# Mutating a helical minibinder against a DUF2867 protein

The target was a DUF2867 domain-containing protein from Pseudomonadota, possibly represented here by a single domain. The site lay across two helical stretches and was largely hydrophobic, with several arginines among the nonpolar side chains.

Target sequence: MSRQIAIPAAPCADAERILPGYQFADAYKVQAIHGVDAIASTRMAFAHMPLWMRVLIGARNRLGRLVGLKPAPKGGFPVVRESPDQVILGFDDKHLDFRVVVGVGGGFATVTTIVRWHNAWGRAYLAAIMPFHRAIAARVIEGVA

Starting minibinder, 87 residues: DELDELVEEIEDDPEVAVFVLGSLANMARFGGDIARRARELIARIKRRLGRSLVRRVRRYLERNRRYFEKLGFSASALDAVYEELSQ

All structures and binding effects described here were predicted by computation, not measured in a laboratory.

In the starting model, the binder's first helix paired E2, E5 and E9 with target R62 and R65, and laid L3 and L6 against target L66. Helix 2 presented F19, L24, M27 and F30 to the nonpolar surface. Helix 3 added I34, R37 and L41, while binder L71 and F73 reached target P131.

## S to V at position 23

Changing S to V at position 23, in helix 2, was predicted to impair binding. The serine had hydrogen-bonded to the backbone of target A128. Valine gave up that bond and reached target L63, I129 and F132, but binder M27 and I34 came away from target A124. The branched side chain may have disturbed the seating of its neighbours. The starting design remained the current lead.

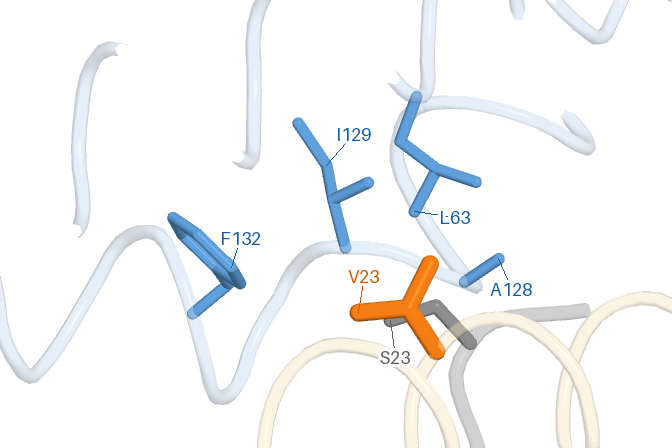
S to V at position 23, with the old side chain gray, the new one orange, and target L63, A128, I129 and F132 blue. Each close-up shows one of several predicted models, with close polar atoms joined by dashes; the text counts only contacts that most of the models share.

## M to V at position 27

Predicted affinity decreased sharply with M to V at position 27, and the mutation was dropped. From helix 2, methionine had stretched across target V67, W121, A124 and A128, whereas valine reached only A128. It was probably too short to fill this hydrophobic patch.

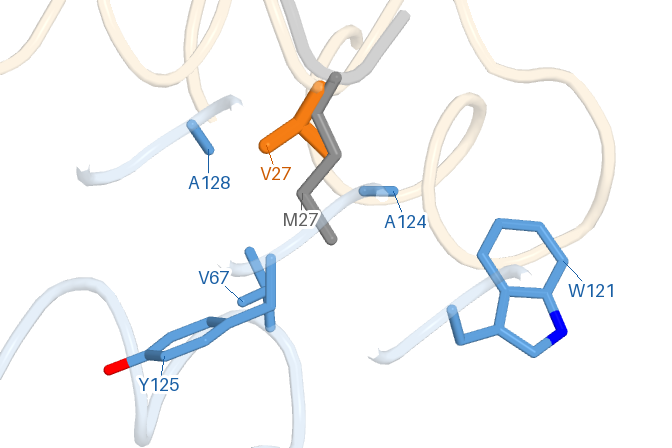
M to V at position 27, beside target V67, W121, A124, Y125 and A128.

## F to P at position 19

The calculation strongly disfavored F to P at position 19, which was not kept. The ring had rested against target L56, P131, F132 and A135, and the variant could not be placed reliably on the target. Proline removes the aromatic surface and lacks the amide hydrogen used in helical bonding, so both packing and helix 2 itself may have suffered.

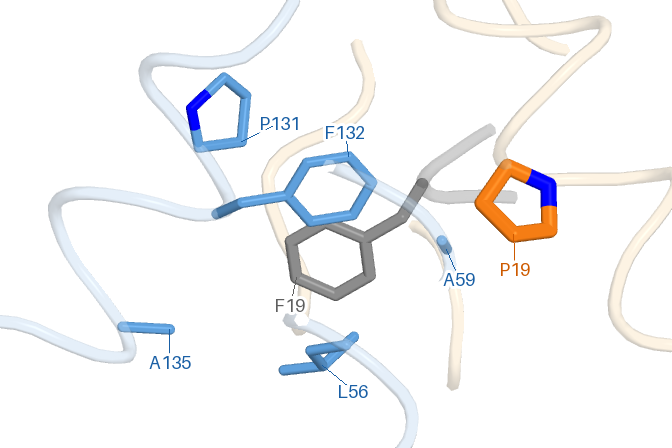
F to P at position 19, with target L56, A59, P131, F132 and A135.

## A to E at position 35

A to E at position 35 was predicted to improve binding, and this variant became the current lead. Neither residue at this helix 3 position made lasting contact with the target. Elsewhere, binder E2 gained a salt bridge to target R62, and binder E9 a hydrogen bond to the backbone of target A59. The effect was presumably indirect, by a route the contacts did not reveal.

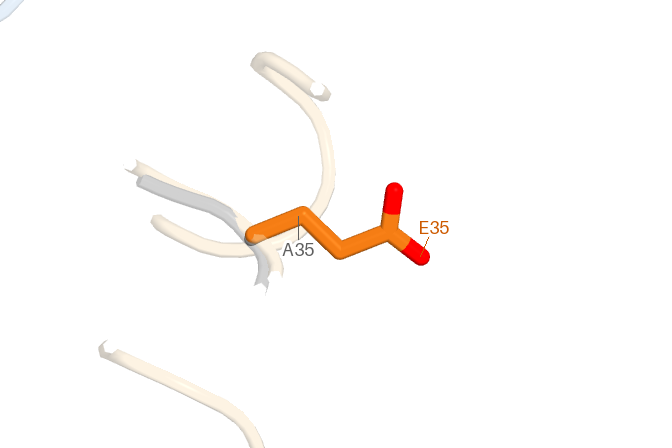
A to E at position 35, with no target residue near enough to show.

## E to L at position 9

Predicted affinity was essentially unchanged by E to L at position 9, so the current lead kept its glutamate. Leucine lay against target A59 and R62 without the former hydrogen bond and salt bridge, and binder E2 and R37 also lost polar interactions. Nonpolar packing may have compensated, or these bonds may have been worth little in competition with water.

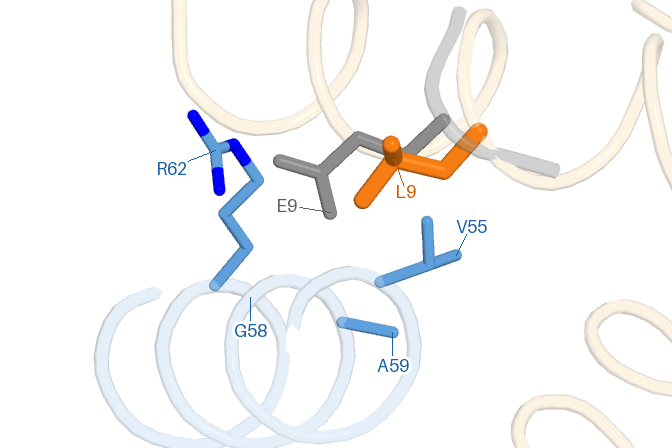
E to L at position 9, near target V55, G58, A59 and R62.

## I to L at position 34

I to L at position 34 was predicted to be highly damaging and was set aside. Isoleucine had fitted against target A120, W121 and A124, while leucine held only W121. Binder M27 also lost target W121, and binder R37 its bond to the backbone of target L66. Since the two residues are isomers, the fit of helix 3 seemed to depend on where the side chain branched.

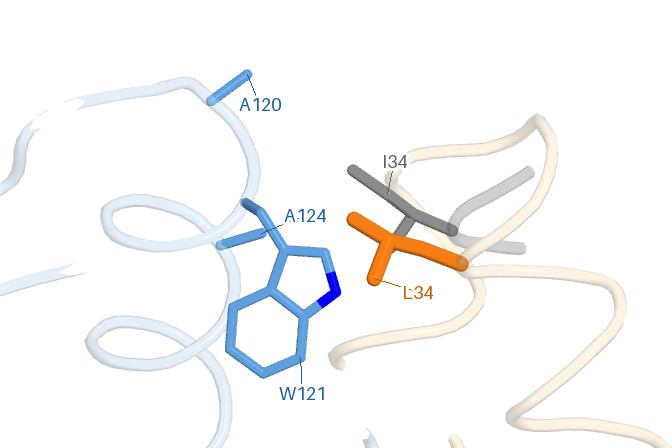
I to L at position 34, with target A120, W121 and A124.

## M to F at position 27

With M to F at position 27, predicted affinity increased, and the mutation joined E35 in the current lead. Phenylalanine preserved the contacts with target V67, W121, A124 and A128 and added Y125. Binder N26 also settled against target A128, although binder E9 stopped packing against target R62. A broad, rigid ring probably filled this partly aromatic patch better than a flexible methionine.

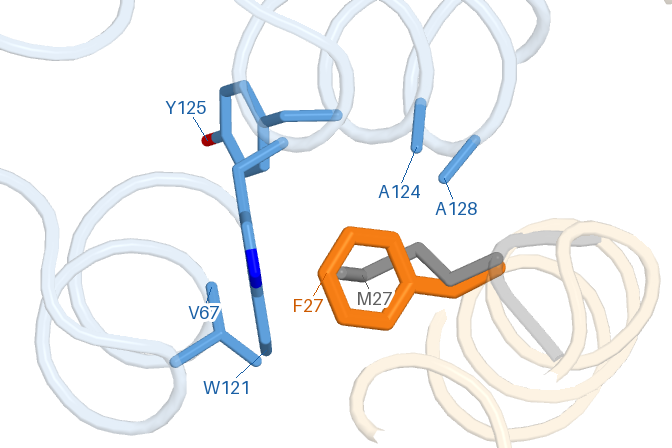
M to F at position 27, among target V67, W121, A124, Y125 and A128.

## F to I at position 27

F to I at position 27 was predicted to impair binding severely, so F27 stayed. Isoleucine touched target A127 and A128 but lost V67, W121, A124 and Y125. As with valine, hydrophobicity alone was insufficient, apparently because a short, beta-branched side chain could not span the patch.

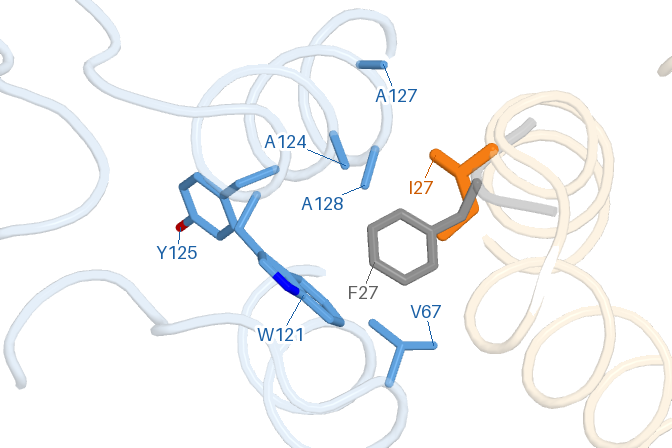
F to I at position 27, with target V67, W121, A124, Y125, A127 and A128.

## F to Y at position 19 and F to M at position 27

A variant combining F to Y at position 19 with F to M at position 27 was disfavored by the calculation, and neither mutation was kept. Y19 retained the same target partners, whereas M27 lost target Y125 and binder N26 left target A128. Undoing the earlier gain at position 27 could account for the decline, leaving the effect of the tyrosine hydroxyl unresolved.

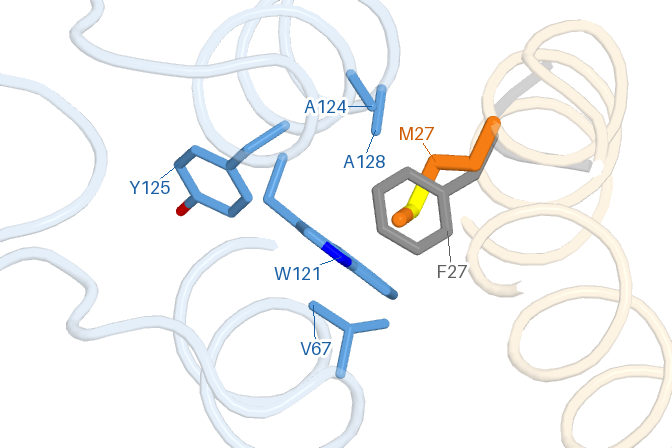
F to M at position 27, beside target V67, W121, A124, Y125 and A128.

## E to Y at position 2 and N to F at position 26

Predicted affinity fell steeply when E to Y at position 2 was paired with N to F at position 26, and the current lead stood. Binder E2 had formed salt bridges with target R62 and R65, and binder N26 had leaned on target A128. The variant yielded no trustworthy bound arrangement. Lost charge, crowding by the new rings, or both could have been responsible.

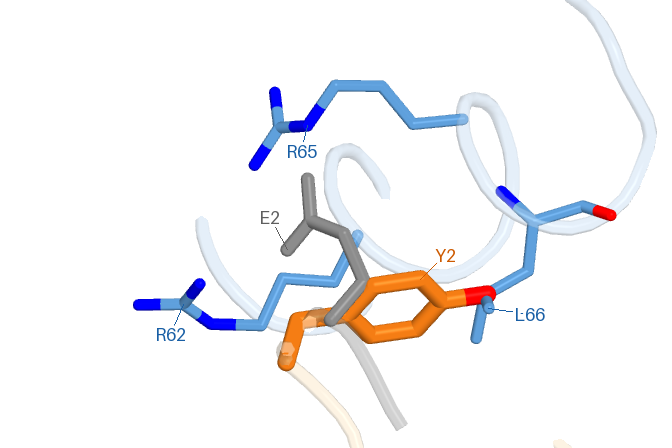
E to Y at position 2, overlaid on the earlier design's pose, with target R62, R65 and L66.

## F to A at position 30

F to A at position 30 was predicted to be tolerated, with no clear gain, and was not adopted. The ring had covered target A124 and A127. Alanine only grazed A124, and binder I34 lost its contact with that residue. Despite its size, F30 apparently contributed much less than F27 on the same helix.

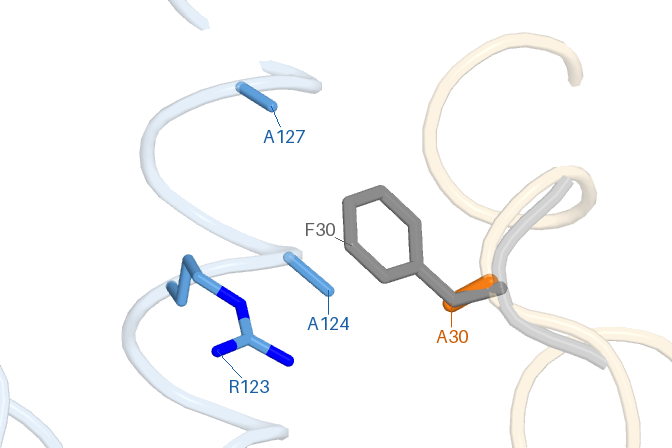
F to A at position 30, near target R123, A124 and A127.

## E to K at position 11 and S to G at position 23

Together, E to K at position 11 and S to G at position 23 were predicted to be advantageous, and both entered the current lead. Position 11 had no persistent target contact before or after. Glycine lost the serine's hydrogen bond and merely brushed target A128, while binder N26 shifted to target A127 and bonded to its backbone. Binder E9 regained packing against target R62, and binder L71 left target P131 and R134. Removing a side chain may have let helix 2 settle differently, but neither mutation was tested alone.

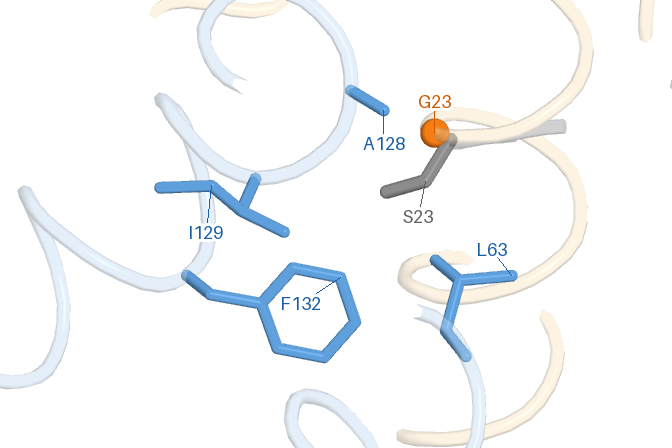
S to G at position 23, with target L63, A128, I129 and F132.

## R to E at position 37

The charge reversal R to E at position 37 decreased predicted affinity and was discarded. Both side chains lay against target W121, but only arginine could donate a hydrogen bond to the backbone of target L66. Binder E2 and E9 also lost packing against target R62. These losses seemingly outweighed the return of binder L71 to target P131 and R134.

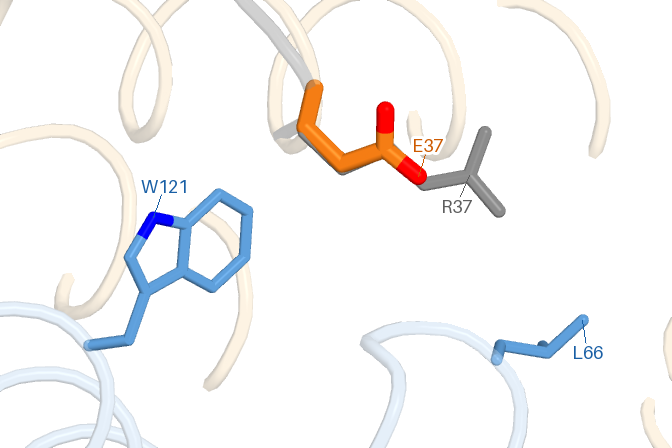
R to E at position 37, beside target L66 and W121.

## G to Y at position 72

The calculation favored G to Y at position 72, in helix 4, making this variant the current lead. Glycine had scarcely reached target R134. Tyrosine spread over target P131, R134 and A135, and its backbone hydrogen-bonded to R134. Covering this surface probably more than repaid the contacts lost between binder L71 and target A135 and between binder E9 and target R62.

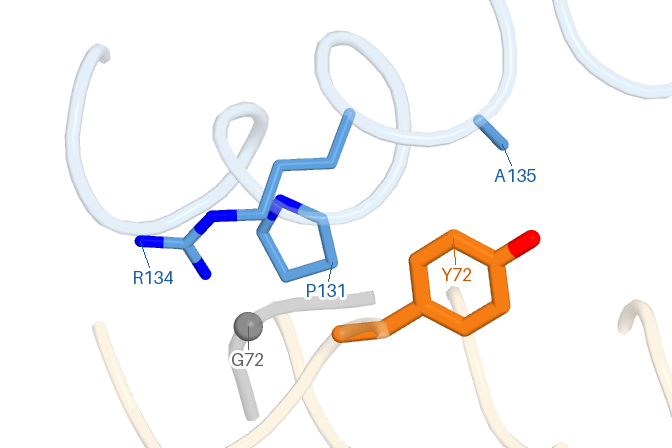
G to Y at position 72, with target P131, R134 and A135.

## F to D at position 27

F to D at position 27 was predicted to be severely damaging and was not carried forward. Phenylalanine had nestled among target V67, W121, A124, Y125 and A128, and with aspartate no dependable complex emerged. A short, charged side chain would likely leave the patch unfilled while paying heavily to shed its water.

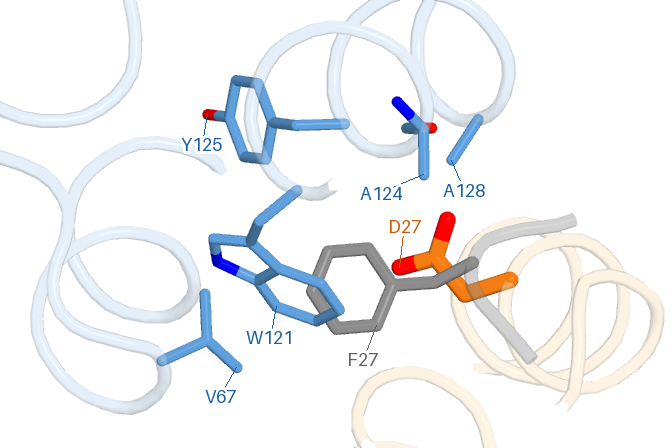
F to D at position 27, with target V67, W121, A124, Y125 and A128.

## E to M at position 2

A large decrease in predicted affinity followed E to M at position 2, so E2 was retained. The glutamate had paired with target R62 and R65 and rested against L66, whereas the variant's placement was uncertain. Methionine offers similar length without charge, which suggested that the salt bridges helped to anchor helix 1.

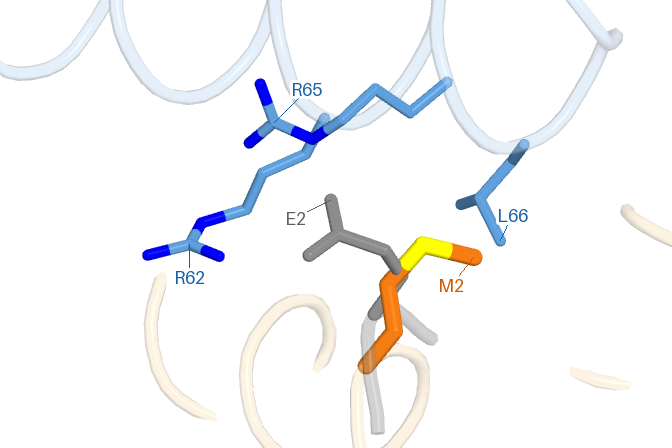
E to M at position 2, superposed on the earlier design's pose, with target R62, R65 and L66.

## The resulting design and the target's preferences

The best design was the variant that introduced Y72, which also carried K11, G23, F27 and E35. It was predicted to bind far better than the starting design, and its interface was modelled with confidence.

Final sequence: DELDELVEEIKDDPEVAVFVLGGLANFARFGGDIERRARELIARIKRRLGRSLVRRVRRYLERNRRYFEKLYFSASALDAVYEELSQ

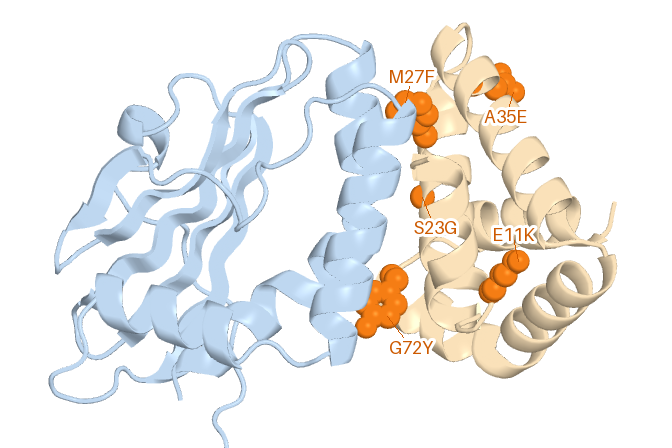
The whole final complex, with the target pale blue, the binder pale orange, and side chains that differ from the start as orange spheres.

The predictions favored a closely fitted hydrophobic centre. Binder position 27 did best with phenylalanine reaching target W121 and Y125, less well with methionine, and poorly with valine, isoleucine or aspartate. Position 34 preferred isoleucine to leucine. Around target P131 and A135, the favored binder residues were aromatic, F19 and Y72, and proline at position 19 was one to avoid.

Around that centre, the calculations favored an acidic side chain at binder position 2, facing target R62 and R65, and arginine over glutamate at position 37, where it could bond to the target backbone. Position 23 appeared best kept small, with valine disfavored and glycine favored in the company of K11. E35 helped without lasting target contact, while positions 9 and 30 tolerated the loss of a salt bridge and a ring, respectively, and looked the most open to further change.